Fitting a nanobody to a charged helix on MJ1413

A helical surface crowded with acidic and basic side chains is a difficult thing to bind. Water already solvates these groups well, so a partner that covers them must replace the hydrogen bonds they lose. The UPF0145 protein MJ1413 from Methanocaldococcus jannaschii poses this problem to a nanobody (VHH).

Target sequence: MGGMITTTTPYIEGKKIIKYLGFVHGVASVYVTVKYYEDVKDAYERALRESEDTALIRMVDNAKKLGANAIIGINSNYAMVGEKGDMIMVGIYGTAVVVEEDG

Starting nanobody: QVQLVESGGGMVQPGGSLRLSCAASGFTFDFRSMSWVRRAPGKGPEWVSYISSSGGNTLYADSVKGRFTISRDNAKNTLYLQMNSLKPEDTALYYCARSYSWGYEYDYWGQGTQVTVSS

Structure prediction before any mutation:
Amino acid sequence: MGGMITTTTPYIEGKKIIKYLGFVHGVASVYVTVKYYEDVKDAYERALRESEDTALIRMVDNAKKLGANAIIGINSNYAMVGEKGDMIMVGIYGTAVVVEEDG
Amino acid sequence: QVQLVESGGGMVQPGGSLRLSCAASGFTFDFRSMSWVRRAPGKGPEWVSYISSSGGNTLYADSVKGRFTISRDNAKNTLYLQMNSLKPEDTALYYCARSYSWGYEYDYWGQGTQVTVSS
């Protein structure tokens, strides 16, 4: 969210890490709901995207609570869950840090 | 082309309510999660609330939780923010913002609508 740098890399070019604030993650799950006349594949992709977006925002919010201005080393994990395999769960995680301009 | 147009701002006394709207066009609205972001005088952007593309998941900043409600009407391509129990600290320019692209926080913002809470 405004001002939070997010990256999958262990550092940010042009910035230096001045503080490590620790592990952060966000988790979300969504039932897959197939709309009338919709291709089932599209319903799964839509649910996946919603779960990813929600998980990412939750991780960013958690990082802000630690005082971070960046998250590095971001990765994600996916699972199909629920009794019918009809729920997508996404976990996104990274390392919350404070960075400043290098130089 | 993508357009986000906020409305519903104004002046209101402490304890009052306002309902902000954001009209979206130029993209498939119900495929995108949305946020409200505000900028108070002399301060940087502050995230306020998030809603998933379906509307099934919502998140709020601690400063507004319990007082603000984000919602959307995907049939009308419109995002809303119901603001209750308004405080002077809520005074800001409020922006509607479209979902993350990987590597970017928001890819499109509106021009904002001013909310002023004062006696």
């Amino acid at each position: 969210m405004g001002g939070m740098i997010t990256t999958t890399t262990p550092y940010i070019e042009g910035k230096k890490i001045i503080k490590y604030l620790g592990f952060v993650h966000g988790v979300a799950s969504v039932y897959v709901t197939v709309k009338y006349y919709e291709d089932v594949k599209d319903a799964y992709e839509r649910a996946l995207r919603e779960s990813e977006d929600t998980a990412l925002i939750r991780m960013v919010d958690n990082a802000k609570k630690l005082g971070a201005n960046a998250i590095i080393g971001i990765n994600s994990n996916y699972a199909m869950v629920g009794e019918k395999g009809d729920m997508i769960m996404v976990g996104i995680y990274g390392t919350a840090v404070v960075v400043e301009e290098d130089g | 082309q993508v357009q986000l147009v906020e409305s519903g701002g104004g002046m209101v006394q402490p304890g009052g309510s306002l309902r902000l709207s954001c009209a979206a066009s130029g993209f498939t609205f119900d495929f995108r999660s949305m946020s409200w972001v505000r900028r108070a005088p002399g301060k940087g952007p502050e995230w306020v609330s998030y809603i998933s593309s379906s509307g099934g998941n919502t998140l709020y900043a601690d400063s507004v939780k319990g007082r603000f409600t984000i919602s959307r009407d995907n049939a009308k391509n419109t995002l809303y923010l119901q603001m209750n129990s308004l405080k002077p600290e809520d005074t800001a320019l409020y922006y509607c913002a479209r979902s993350y692209s990987w590597g970017y926080e928001y890819d499109y913002w509106g021009q904002g609508t001013q909310v002023t809470v004062s006696s």

Nothing here is measured: all structures and outcomes come from computer prediction. Residues are numbered sequentially along each chain, not by an antibody scheme, and CDR1 to CDR3 are the nanobody's binding loops. Each trial alters the baseline, the best design so far, and is compared with it.

Problem 1. The starting nanobody has no reliably modelled position on the target, so its contacts are unknown. What do Ser53→Lys and Ser54→Asn in CDR2 do?

Solution. Predicted binding is reduced, and both changes are dropped. The variant cannot be placed reliably either, so no contact explains the result.

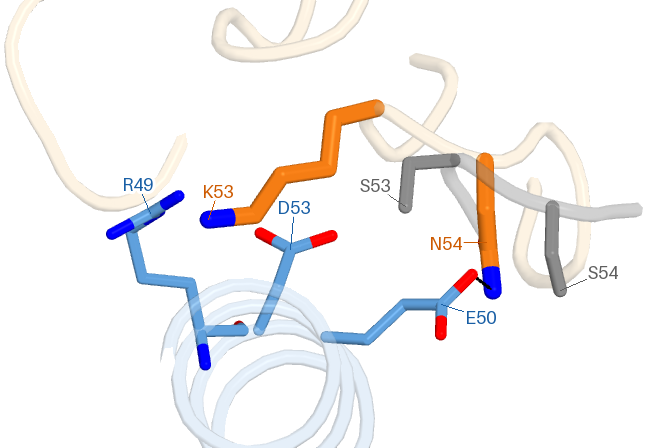
Ser53→Lys and Ser54→Asn, with old side chains in gray, new ones in orange, and target Arg49, Glu50 and Asp53 in blue. Dashes in these pictures mark polar contacts in a single prediction; the text goes by what most predictions agree on, which may be fewer bonds.

Problem 2. With the serine's contacts still unknown, how does Ser54→Asn fare alone?

Solution. It also reduces predicted binding, so the baseline stands. The complex remains uncertain, but asparagine is evidently unfavorable even without the neighboring lysine.

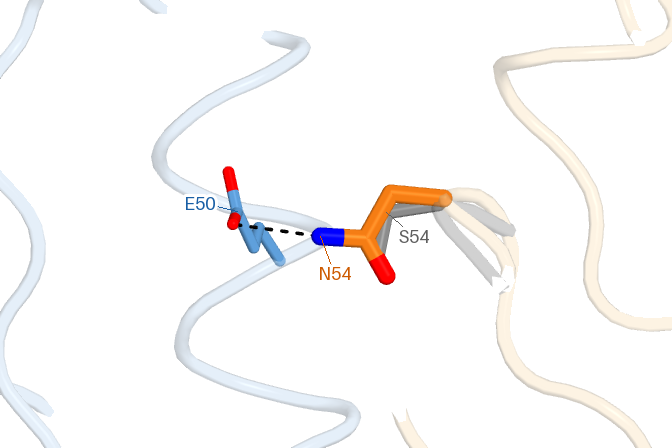
Ser54→Asn and target Glu50, with the old binder laid onto the new pose.

Problem 3. Arg32→Tyr in CDR1 and Ser53→Gly in CDR2 likewise replace residues with no known partners. What follows?

Solution. Predicted binding is improved, and both changes enter the baseline. The nanobody now has a credible pose, with Tyr32 against target Arg49 and the Gly53 backbone hydrogen-bonded to target Glu50. Removing a positive charge near an arginine may help, as may glycine's flexibility, but the two effects cannot be separated.

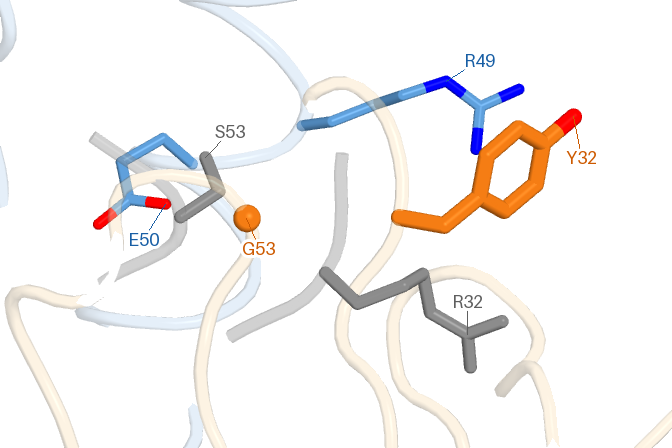
Arg32→Tyr and Ser53→Gly with target Arg49 and Glu50.

Problem 4. Asn57 in CDR2 hydrogen-bonds to target Thr54 and rests against target Ile57. What is the effect of Asn57→Ser?

Solution. Predicted binding is probably reduced, and Asn57 stays. Serine keeps the hydrogen bond but loses the isoleucine contact. That loss may outweigh gains elsewhere, such as binder Tyr50 meeting target Asp53.

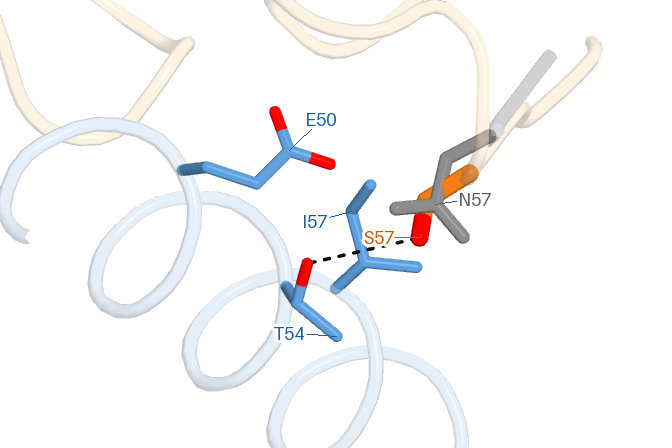
Asn57→Ser with target Glu50, Thr54 and Ile57.

Problem 5. Asn57→Glu puts a longer, acidic side chain in the same place by target Thr54 and Ile57. How does it compare?

Solution. Predicted binding is essentially unchanged, so the baseline is kept. Glu57 touches target Thr54 and forms a salt bridge with target Arg58. However, the pose shifts, and binder Asp30 loses its salt bridge to target Arg46. These and other gains and losses plausibly cancel.

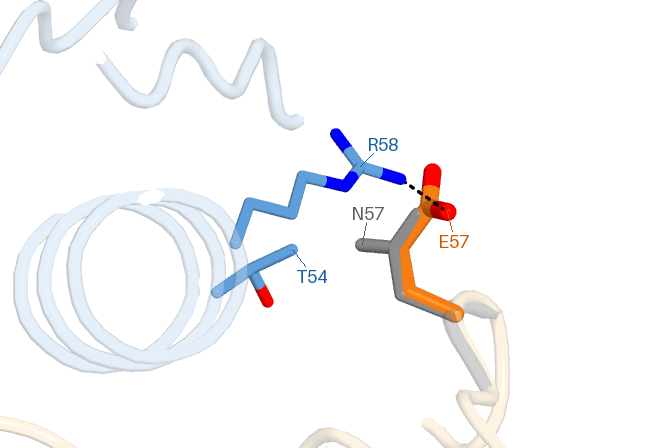
Asn57→Glu with target Thr54 and Arg58, the old binder overlaid on the new pose.

Problem 6. Tyr104 in CDR3 only grazes target Met1, Met4 and Thr6. What happens with Tyr104→Val?

Solution. The change leaves predicted binding about the same and is not adopted. Valine sits against target Met1, while binder Tyr100 and Ser101 gain contact with target Arg49 and binder Gly53 loses its hydrogen bond. The aromatic ring seems dispensable in this baseline.

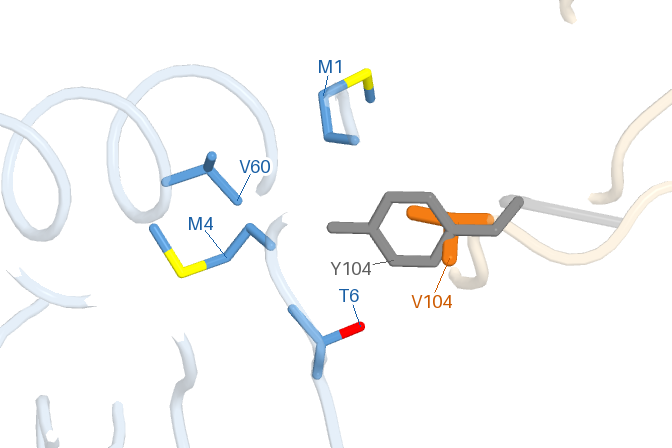
Tyr104→Val with target Met1, Met4, Thr6 and Val60.

Problem 7. Asn57→Asp gives the residue touching target Thr54 and Ile57 a negative charge with little difference in shape. What results?

Solution. Predicted binding is improved, and Asp57 is carried forward. It contacts target Thr54 and forms a salt bridge with target Arg58, despite the like charge of target Glu50 nearby. As the pose shifts, binder Ser33 gains a hydrogen bond to target Asp53 and binder Trp47 meets target Ile57, though binder Asp30 loses target Arg46. Glutamate makes the same salt bridge without a net benefit, which suggests that length matters along with charge.

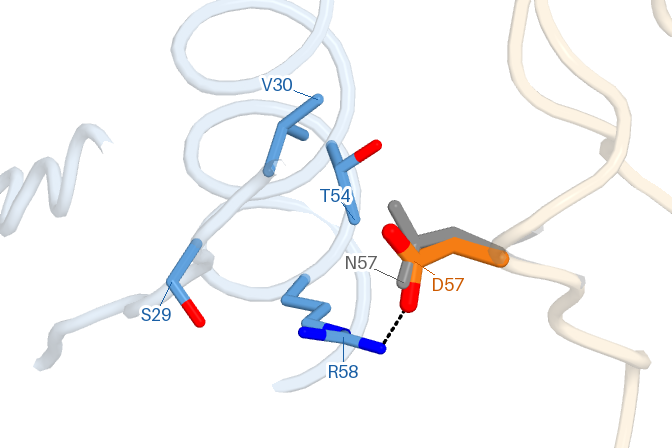
Asn57→Asp with target Ser29, Val30, Thr54 and Arg58, the old binder overlaid on the new pose.

Problem 8. Gly56 in CDR2 lightly brushes target Glu50, and Gly103 in CDR3 makes a backbone hydrogen bond to target Asp53. What do Gly56→Lys and Gly103→Asn do together?

Solution. Predicted binding is roughly unchanged, and both glycines remain. Lys56 finds no lasting partner, while Asn103 loses the hydrogen bond and only skims target Leu56. New contacts elsewhere, including binder Phe31 with target Asp42 and Glu45, may compensate.

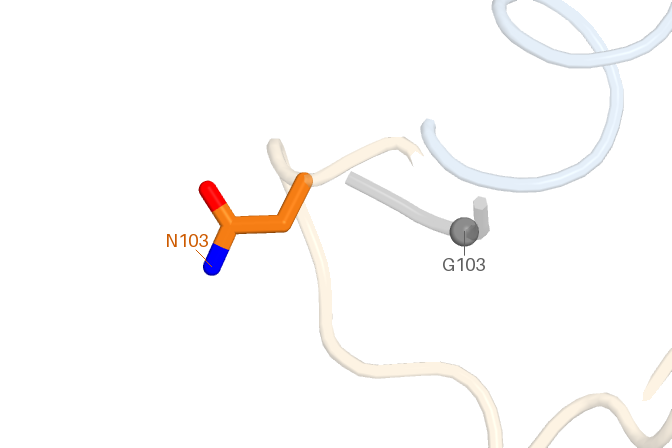
Gly103→Asn, with the old binder laid onto the new pose and no target residue near enough to draw.

Problem 9. Ser54 in CDR2 hydrogen-bonds to target Glu50 through both backbone and side chain, whereas Ser101 in CDR3 hardly reaches target Arg49. How do Ser54→Phe and Ser101→Lys fare?

Solution. Predicted binding is greatly reduced, and the pair is discarded. No dependable pose remains. A bulky ring replacing the hydrogen-bonding hydroxyl is a likely cause, although the lysine may contribute.

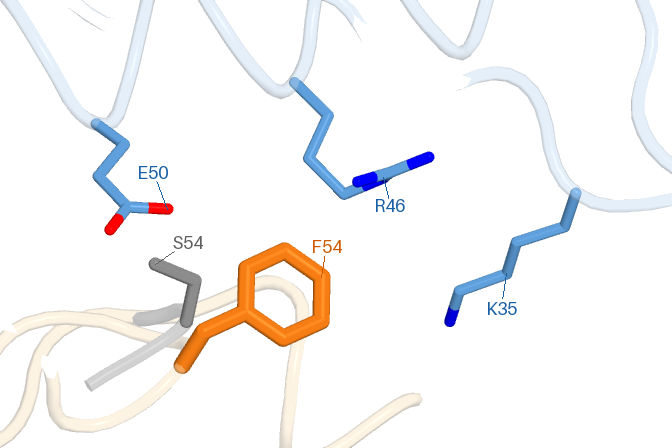
Ser54→Phe with target Lys35, Arg46 and Glu50.

Problem 10. Phe31 in CDR1 lies against target Arg46 and makes a backbone hydrogen bond to target Arg49, which binder Ser101 just brushes. What comes of Phe31→Glu with Ser101→Arg?

Solution. The pair improves predicted binding and joins the baseline. Glu31 makes only faint contact with target Arg46 and Arg49, as does Arg101 with target Asp53 and Leu56, and binder Tyr32 loses its contact with Arg49. Direct contacts therefore do not explain the gain. Longer-range attraction between opposite charges might, but neither change can be credited alone.

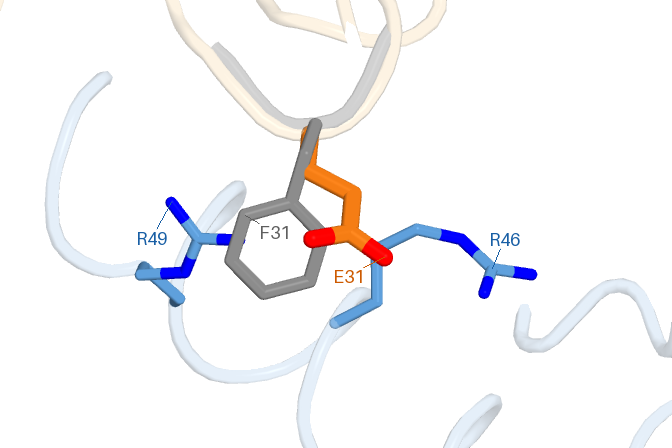
Phe31→Glu with target Arg46 and Arg49.

Problem 11. Binder Asp57 touches target Thr54, pairs with target Arg58 and lies near the like-charged target Glu50. What does Asp57→Gln do?

Solution. Predicted binding is sharply reduced, so aspartate stays. The variant cannot be placed with confidence. Glutamine is neutral and longer, so it presumably gives up both the salt bridge and the compact fit.

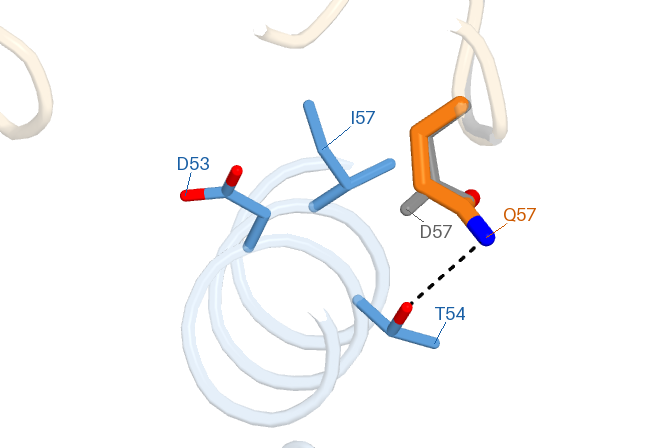
Asp57→Gln with target Asp53, Thr54 and Ile57, the old binder overlaid on the new pose.

Problem 12. In CDR2, Tyr50 lies across target Asp53, Thr54 and Ile57, hydrogen-bonding to the threonine's backbone and side chain. Binder Ser52 touches and hydrogen-bonds to target Glu50. What follows from Tyr50→Thr and Ser52→Tyr?

Solution. Predicted binding is much reduced, and neither change is kept. The pose becomes uncertain. Threonine may be too short to replace the ring, and tyrosine too large for the serine's place; either or both could be responsible.

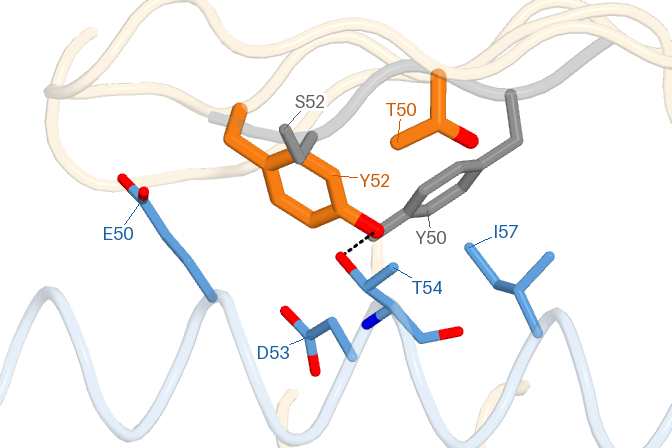
Tyr50→Thr and Ser52→Tyr with target Glu50, Asp53, Thr54 and Ile57.

Problem 13. Ser33 in CDR1 sits against target Asp53 and hydrogen-bonds to it. How does Ser33→His compare?

Solution. This single change greatly reduces predicted binding, and serine is retained. There is no trustworthy pose to inspect. Histidine can also donate a hydrogen bond, so the likelier difficulty is fitting its ring where a small hydroxyl sits.

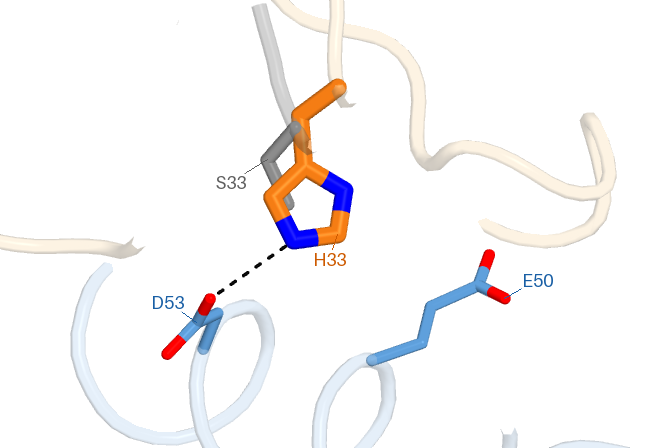
Ser33→His with target Glu50 and Asp53.

Problem 14. Binder Glu31 skims target Arg46 and Arg49, while binder Ser54 hydrogen-bonds to target Glu50. What is the effect of Glu31→Phe with Ser54→Asn?

Solution. Predicted binding is strongly reduced, and the baseline holds. Again the nanobody has no reliable placement. Suspicion falls on Asn54, which is unfavorable alone in trial 2, whereas earlier baselines dock with Phe31. Losing the glutamate may still add to the cost.

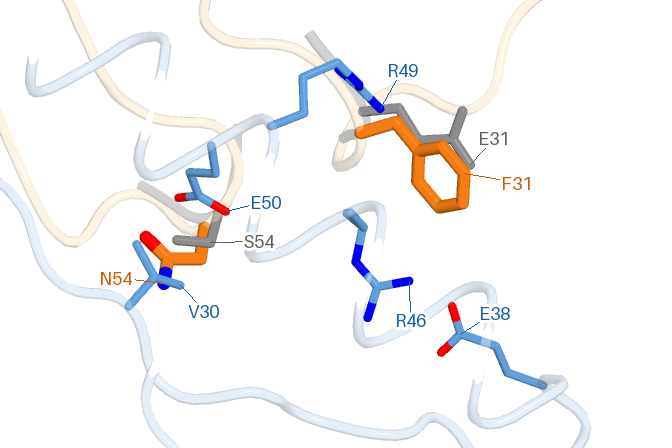
Glu31→Phe and Ser54→Asn with target Val30, Glu38, Arg46, Arg49 and Glu50.

The best design overall comes from trial 10 and carries Phe31→Glu, Arg32→Tyr, Ser53→Gly, Asn57→Asp and Ser101→Arg. Its predicted binding is greatly improved over the start, and its interface is modelled with moderate confidence.

Final nanobody: QVQLVESGGGMVQPGGSLRLSCAASGFTFDEYSMSWVRRAPGKGPEWVSYISGSGGDTLYADSVKGRFTISRDNAKNTLYLQMNSLKPEDTALYYCARSYRWGYEYDYWGQGTQVTVSS

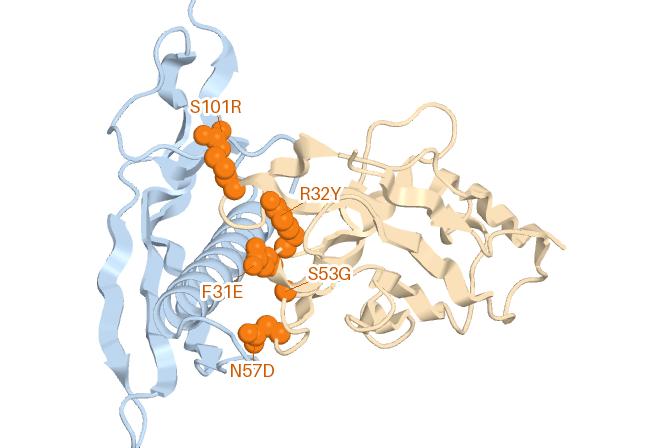
The whole final complex, with the target in pale blue, the binder in pale orange, and side chains that differ from the start as orange spheres.

Against this target, the predictions favor small hydrogen-bonding groups facing the helix's acids. Binder Ser52 and Ser54 meet target Glu50, while binder Ser33 and the backbone of Trp102 and Gly103 meet target Asp53. Larger binder residues cover the nonpolar patches: Trp47, Tyr50 and Leu59 lie on target Ile57, and Trp102 and Tyr104 on target Leu56, although position 104 tolerates valine in an earlier baseline.

For charge, the predictions favor a short acid at binder position 57, opposite target Arg58. Binder Asp30 and Asp62 add salt bridges to target Lys35 and Lys65, respectively, though no trial tests them. The binder's Tyr32 with Gly53, and Glu31 with Arg101, are supported only as pairs. The changes to avoid, by these predictions, are enlarging binder Ser33 or Ser54, replacing Tyr50 and Ser52 together with threonine and tyrosine, and trading Asp57 for a neutral side chain.